Side-chain changes in a minibinder against an HTH luxR-type domain-containing protein

An isoleucine on a helix of the target, an HTH luxR-type domain-containing protein from Bacteroidota, stood out in this site: hydrophobic side chains from two helices of the 66-residue minibinder converged on it.

Target sequence: MVAPEIAIADSNTLSCMGLQSLLEEIIPMAVIRVFSSFEELMDDTPDMYAHYFVSAQIYFEHTAFFLPRKPKTIVLANGDNQPQLAGIPTLNIYQDEKTLIRNILQLHQFGHKGGHPHSSPHGHPHGATAHPCGNPHADSEHDLSPREIEVLVLITKGLINKEIADKLNISLTTVISHRKNITEKLGIKSVAGLTIYAVMHGYVEADRI

Starting binder: MTLSEWIDLIIYSEPSFESHERKGLALAARSSPRTRRFIRMLIRVARKVHEYEQRWRRAGRTSAYQ

Backbone model:
């Protein structure tokens, strides 16, 4: 019935204006509410938001509110792979426009998909370039292993199975097994689909294809 | 359709690439310049790979044997 409401809580006015503009363009049905402080958020309807985009400062000052809401809270970060934010969904705001759009789309898809064979509601809105390869907390059945990511990248570059085997110094049979696992984990059957997936997740740059 | 829905379609769906391309171009036409550039970038990537797959099949490889 009602369009989803998204809260932005950050004292940096320019960051709020920019993020609001991008969210309204990418998720046109969403209603964006902007708060310059945690107190302003609490004075509104603090429990009614589908997602929270929150500055790192506000997040850590008010973990009692945000920690139980972790699946729908995204922390605005000033870089990738910040140790204090490990395991917390983040959006690195120091990225170019294409990367920001890609990352916001990934956050939206992870938090919104149901019934899709490979859409898992992980609630981990990581930036495309900041994927935690080899992270034990991210090794669910839907996450690719580091070796599977290497195989995926080589597929998008047009290498055939024998070439992949030679490049990675593994058997042809092992490459075929990795390709099967990639297909099963992702549910993507075309090389074009795999390539777009790799671009969207930051494994391959679009201009290198 | 939304940008997110179109990206899911191009990643996961098996309908012809031309159908996906047509839908993407229609979405781009009603999108802001920054979103239009993003959509056109994804279409370019998908077309290049699709053309590579078509040449592979025409080169006489029996695709059933992969």
């Amino acid at each position: 019935m009602v369009a989803p409401e998204i809260a932005i809580a950050d004292s940096n006015t320019l960051s709020c204006m920019g993020l609001q503009s991008l969210l309204e363009e990418i998720i046109p049905m969403a209603v964006i509410r902007v708060f310059s402080s945690f107190e302003e958020l609490m004075d509104d309807t603090p429990d009614m938001y589908a997602h929270y985009f929150v500055s790192a400062q506000i997040y850590f000052e008010h973990t009692a509110f945000f920690l139980p809401r972790k699946p729908k809270t995204i922390v605005l970060a000033n870089g990738d792979n910040q140790p204090q934010l490990a395991g917390i969904p983040t959006l690195n705001i120091y990225q170019d426009e294409k990367t920001l759009i890609r990352n916001i789309l990934q956050l939206h898809q992870f938090g919104h998909k149901g019934g899709h064979p490979h859409s898992s509601p992980h609630g981990h809105p990581h930036g495309a370039t900041a994927h935690p390869c080899g992270n034990p907390h991210a090794d669910s059945e839907h996450d690719l292993s580091p070796r599977e990511i290497e195989v995926l990248v080589l597929i998008t570059k047009g290498l055939i199975n024998k070439e992949i085997a030679d490049k990675l110094n593994i058997s042809l049979t092992t490459v075929i097994s990795h390709r099967k696992n990639i297909t099963e984990k992702l549910g993507i059957k075309s090389v074009a689909g795999l390539t777009i997936y790799a671009v969207m997740h930051g494994y391959v740059e679009a201009d290198r294809i | 359709m939304t940008l997110s829905e179109w990206i899911d379609l191009i990643i996961y769906s098996e309908p012809s690439f031309e159908s996906h391309e047509r839908k993407g171009l229609a979405l781009a036409a009603r999108s802001s310049p920054r979103t239009r550039r993003f959509i056109r970038m994804l279409i370019r990537v998908a077309r290049k790979v699709h053309e590579y797959e078509q040449r592979w099949r025409r080169a006489g490889r029996t695709s059933a044997y992969q």

All structures and shifts in binding described here were predicted by computation, and none was observed in an experiment.

That isoleucine, target I196, met binder I10 and I11 from helix 1 and L42 and V45 from helix 3. Helix 3 stretched from target E25 and E97 at one end of the site to the target loop holding G158 and I160 at the other. Each mutant was made from the running best, initially the starting binder, and compared with it.

T35L was expected to reduce affinity sharply. Binder T35, early in helix 3, only grazed target E25, and with leucine the binder had no reliable placement. So slight a contact did not explain the loss.

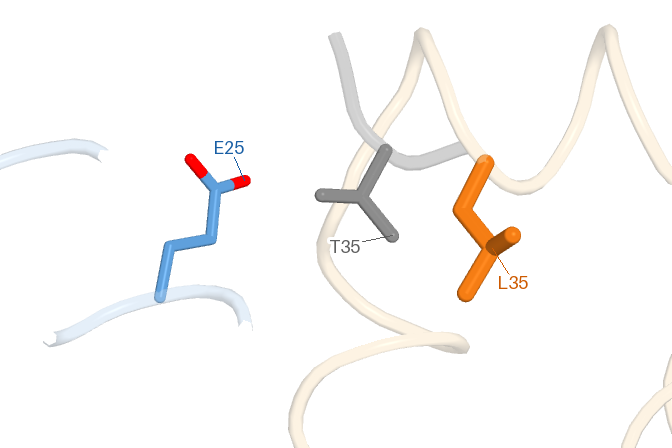
Binder T35L beside target E25, with the old side chain gray, the new one orange and the target residue blue. In every panel, a dashed line is a polar contact in that particular model; the text goes by what most predictions agree on, which may be fewer bonds.

T35A was also expected to reduce affinity greatly, and its pose was likewise uncertain. Since a smaller side chain fared like a larger one, threonine's hydroxyl or branched shape may have mattered more than its size.

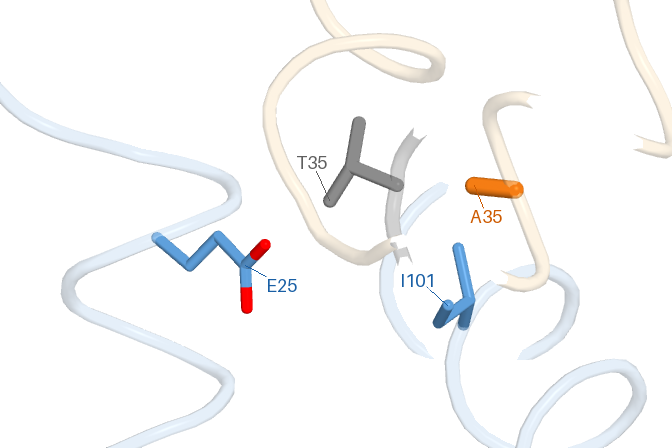
Binder T35A with target E25 and I101.

For F38E, a large reduction in affinity was expected. Binder F38, in helix 3, lay against target K98, I101, R102, L105 and M200, whereas the mutant could not be placed with confidence. Despite the basic residues, this patch probably offered mostly nonpolar surface, better suited to a ring than to a carboxylate.

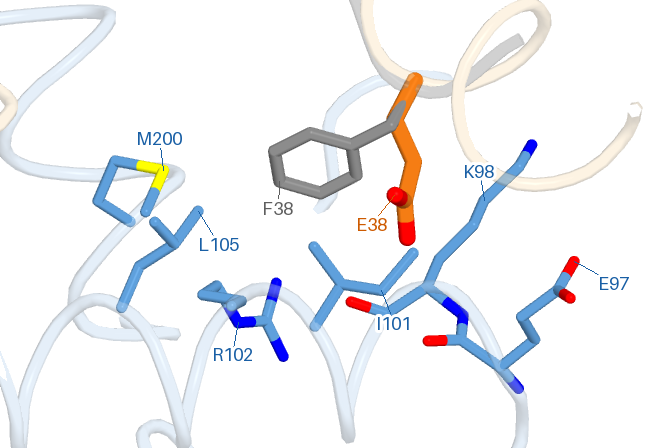
Binder F38E among target E97, K98, I101, R102, L105 and M200.

Together, S4D and K48M were expected to reduce affinity steeply. Binder S4, in helix 1, had hydrogen-bonded to target Q109, and binder K48, in helix 3, to the backbone of target I209. Neither new side chain could ordinarily donate a hydrogen bond, but no dependable pose emerged and the two effects could not be separated.

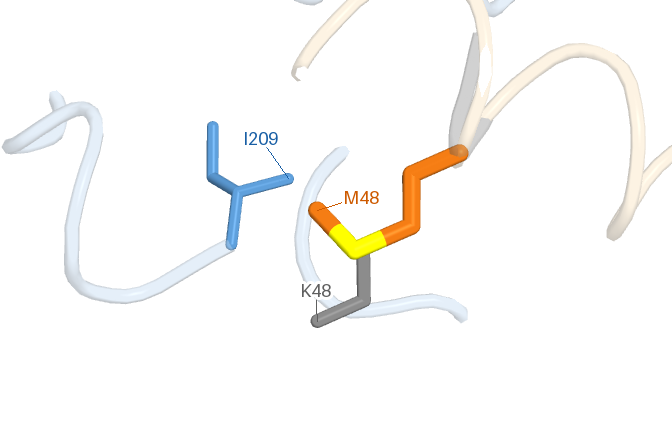
Binder K48M with target I209.

S4N alone was expected to reduce affinity by a wide margin. Serine's hydrogen bonds to target Q109 gave way to an uncertain pose. Asparagine can also form such bonds, so serine's small size or geometry may have been important.

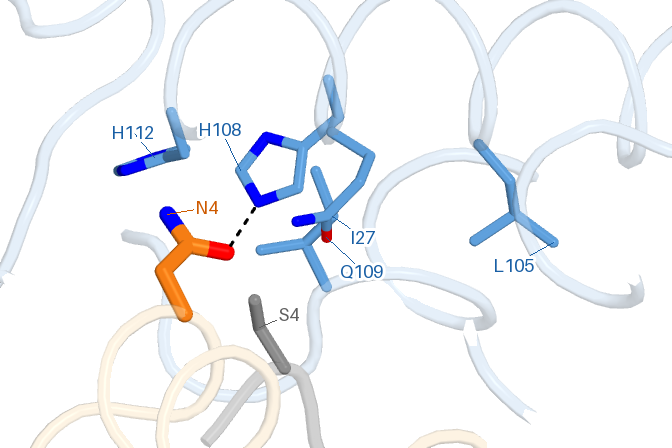
Binder S4N with target I27, L105, H108, Q109 and H112.

With T35H, affinity was expected to be much reduced. An imidazole replaced the threonine beside target E25, and again no convincing complex resulted. Polarity alone apparently could not stand in for threonine.

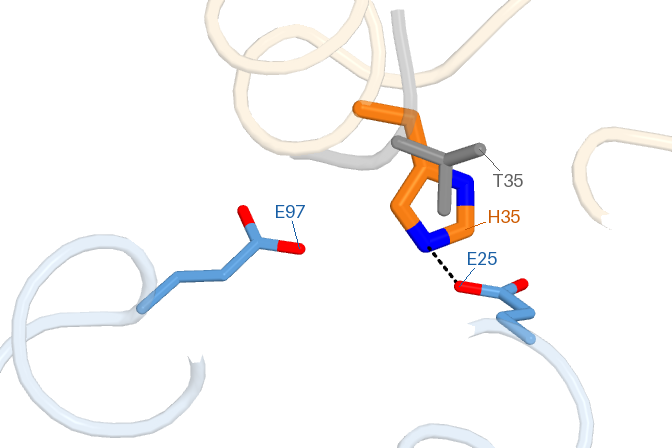
Binder T35H with target E25 and E97.

The pair F38M and Y52M was expected to reduce affinity. Binder M38 kept no lasting hold on the patch the phenylalanine had covered. Farther along helix 3, M52 lost tyrosine's hydrogen bond to the backbone of target G158 and only brushed that residue. The pose shifted, and losing either ring could have contributed.

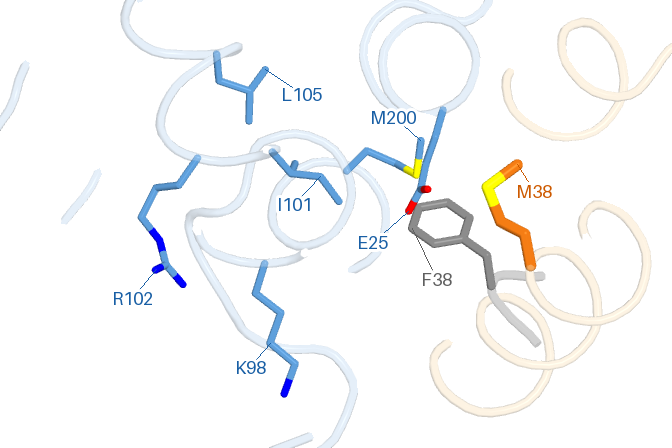
Binder F38M with target E25, K98, I101, R102, L105 and M200.

The pair A46L and R61L was expected to enhance affinity greatly. In helix 3, binder A46 had hardly reached target A192 and I196, while leucine rested against I196. In helix 4, R61 had lacked a steady partner, while leucine met target I160. Added nonpolar contact plausibly helped, though neither change was tested alone. The binder also moved, bringing helix 1 against target D47 and M48 and breaking the hydrogen bond from binder S32 to target E25. Both changes were carried forward in the new running best.

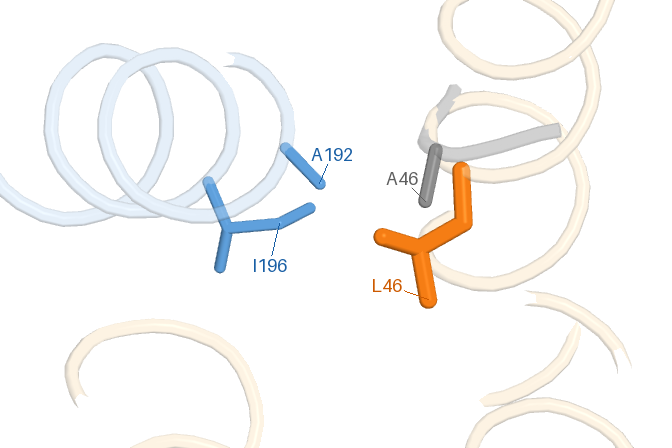
Binder A46L with target A192 and I196.

On this background, T35L was again expected to reduce affinity severely. Binder T35 now leaned on target M48, but leucine gave no trustworthy pose even with that hydrophobic neighbour available. The threonine may have supported the binder's own structure near the start of helix 3.

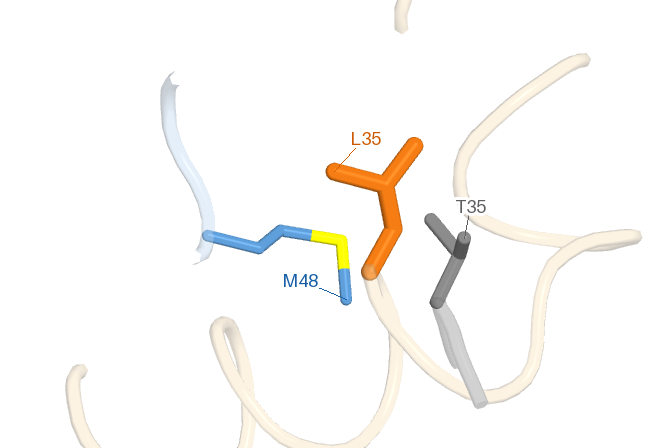
Binder T35L with target M48.

S19E was expected to enhance affinity, and it joined the running best. Neither serine nor glutamate at this helix 2 position made steady contact with the target, so the effect was presumably indirect. The pose shifted: helix 1 gave up contacts with target D47 and M48, binder S32 regained its hydrogen bond to target E25, and binder R34 settled against target L22.

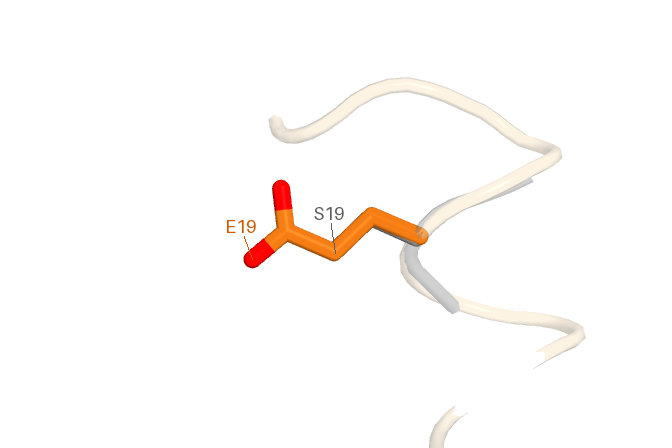
Binder S19E, with no target residue near enough to be drawn.

Reduced affinity was expected for S32D. Binder S32, in the loop before helix 3, had hydrogen-bonded to target E25, whereas aspartate found no stable partner, probably because the two acids repelled each other. The binder shifted, and its R34 lost the salt bridge to target E25.

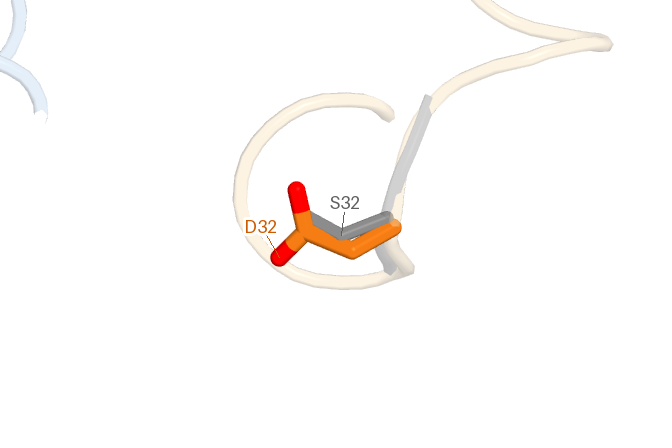
Binder S32D, with no target residue within drawing distance.

R37K was expected to leave affinity about the same, and it was not kept. Binder R37, in helix 3, had formed a salt bridge with target E97 that lysine did not maintain. That bridge seemed dispensable, perhaps because binder R34 also paired with the same glutamate.

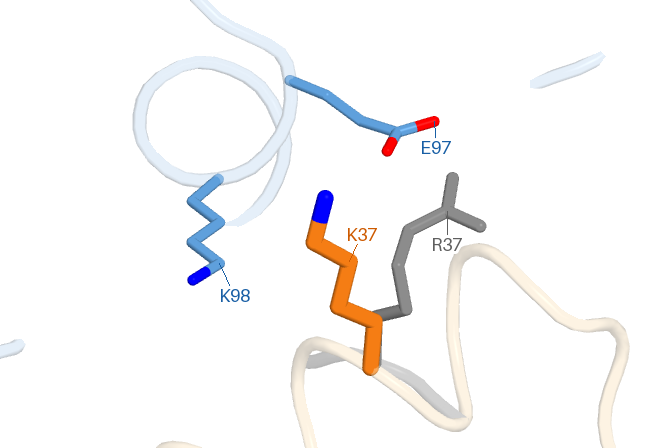
Binder R37K with target E97 and K98.

Combining I11M with F38D was expected to reduce affinity heavily. In helix 1, binder M11 touched target I188, I196 and Y197 just as isoleucine had. Binder D38 lost the ring's contacts, and the pose moved. Aspartate was the likelier cause, given the result for F38E, although this mutant did not isolate it.

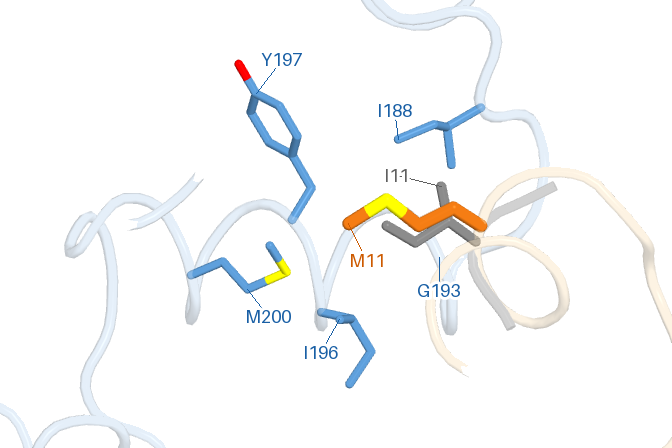
Binder I11M with target I188, G193, I196, Y197 and M200.

H20F with Y52D was expected to reduce affinity strongly. Binder position 20, in helix 2, had no steady target contact before or after. Binder Y52 had lain against target K157 and G158 and hydrogen-bonded to the K157 backbone, while aspartate scarcely reached either. The shorter side chain may have been responsible, but an effect of H20F on the binder's fold remained possible.

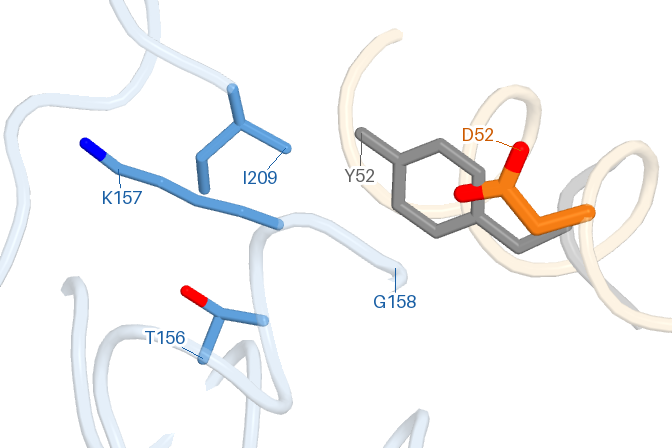
Binder Y52D with target T156, K157, G158 and I209.

The single change F38L was expected to reduce affinity. Leucine made no persistent contact with the patch around target I101 and L105, and binder I7 came away from target M200. As methionine had suggested, hydrophobicity seemed insufficient here without the ring's reach and flat face.

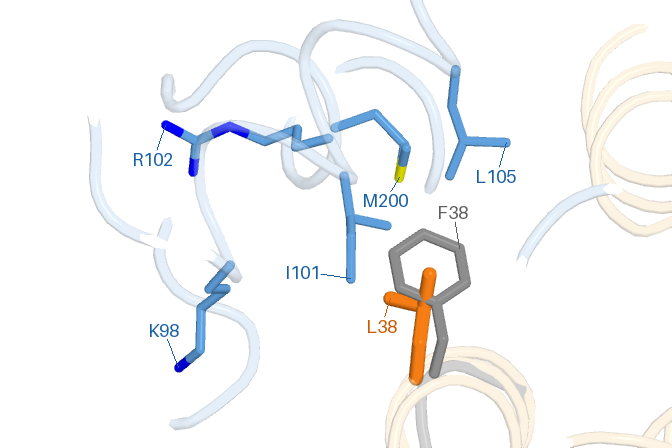
Binder F38L with target K98, I101, R102, L105 and M200.

For L46Y with Y65L, the expectation was greatly reduced affinity. Binder Y46 touched target A192 as well as I196. In helix 4, L65 rested on target R179, replacing a hydrogen bond from the backbone of binder Y65. Binder Y52 also lost its bond to the target K157 backbone. Crowding at position 46 or the lost bonds might have explained the result.

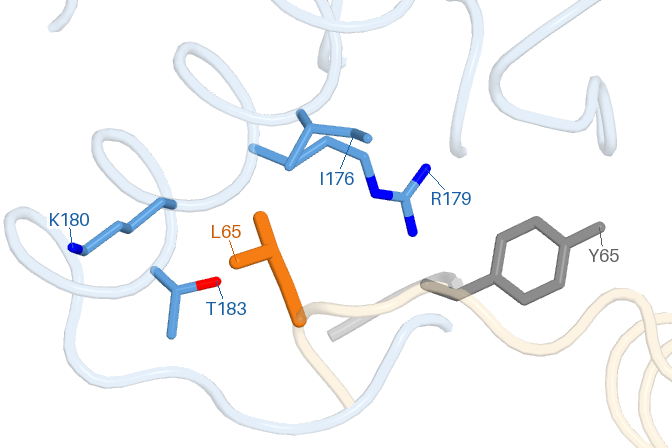
Binder Y65L with target I176, R179, K180 and T183.

L3I was expected to reduce affinity. Binder L3, in helix 1, had nestled against target L105, and isoleucine did not hold that contact. The pose shifted and binder S32 parted from target E25, suggesting that even the position of a side-chain branch affected how the binder sat.

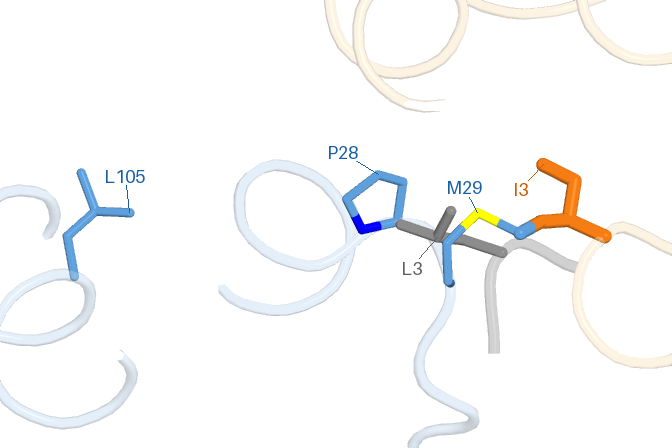
Binder L3I with target P28, M29 and L105.

The best design overall carried S19E, A46L and R61L. Together these were expected to enhance affinity greatly over the start, and the interface was predicted with confidence.

Final binder: MTLSEWIDLIIYSEPSFEEHERKGLALAARSSPRTRRFIRMLIRVLRKVHEYEQRWRRAGLTSAYQ

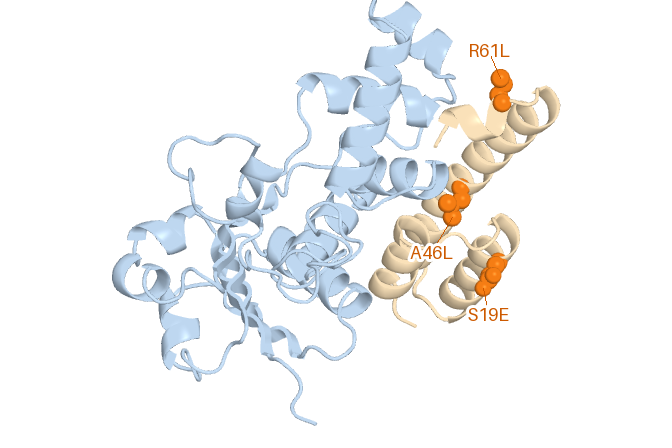
The whole final complex, with the target pale blue, the binder pale orange and the side chains that differ from the start as orange spheres.

The predictions favored a binder that surrounded target I196 with aliphatic side chains at positions 10, 11, 42, 45 and 46, with leucine at 46 accompanied by leucine at 61 against target I160. They favored phenylalanine at binder position 38 and leucine at 3 for the patch around target L105. Near target E25 and E97, the preferred binder kept S32, T35 and the salt-bridging R34, though R34 was never varied. Serine at binder position 4 and glutamate at 19, away from the interface, were also preferred, while support for tyrosines at 52 and 65 came only from paired changes. The predictions disfavored acidic or aliphatic replacements for binder F38, an acid facing target E25, and every tested substitute for binder S4 or T35.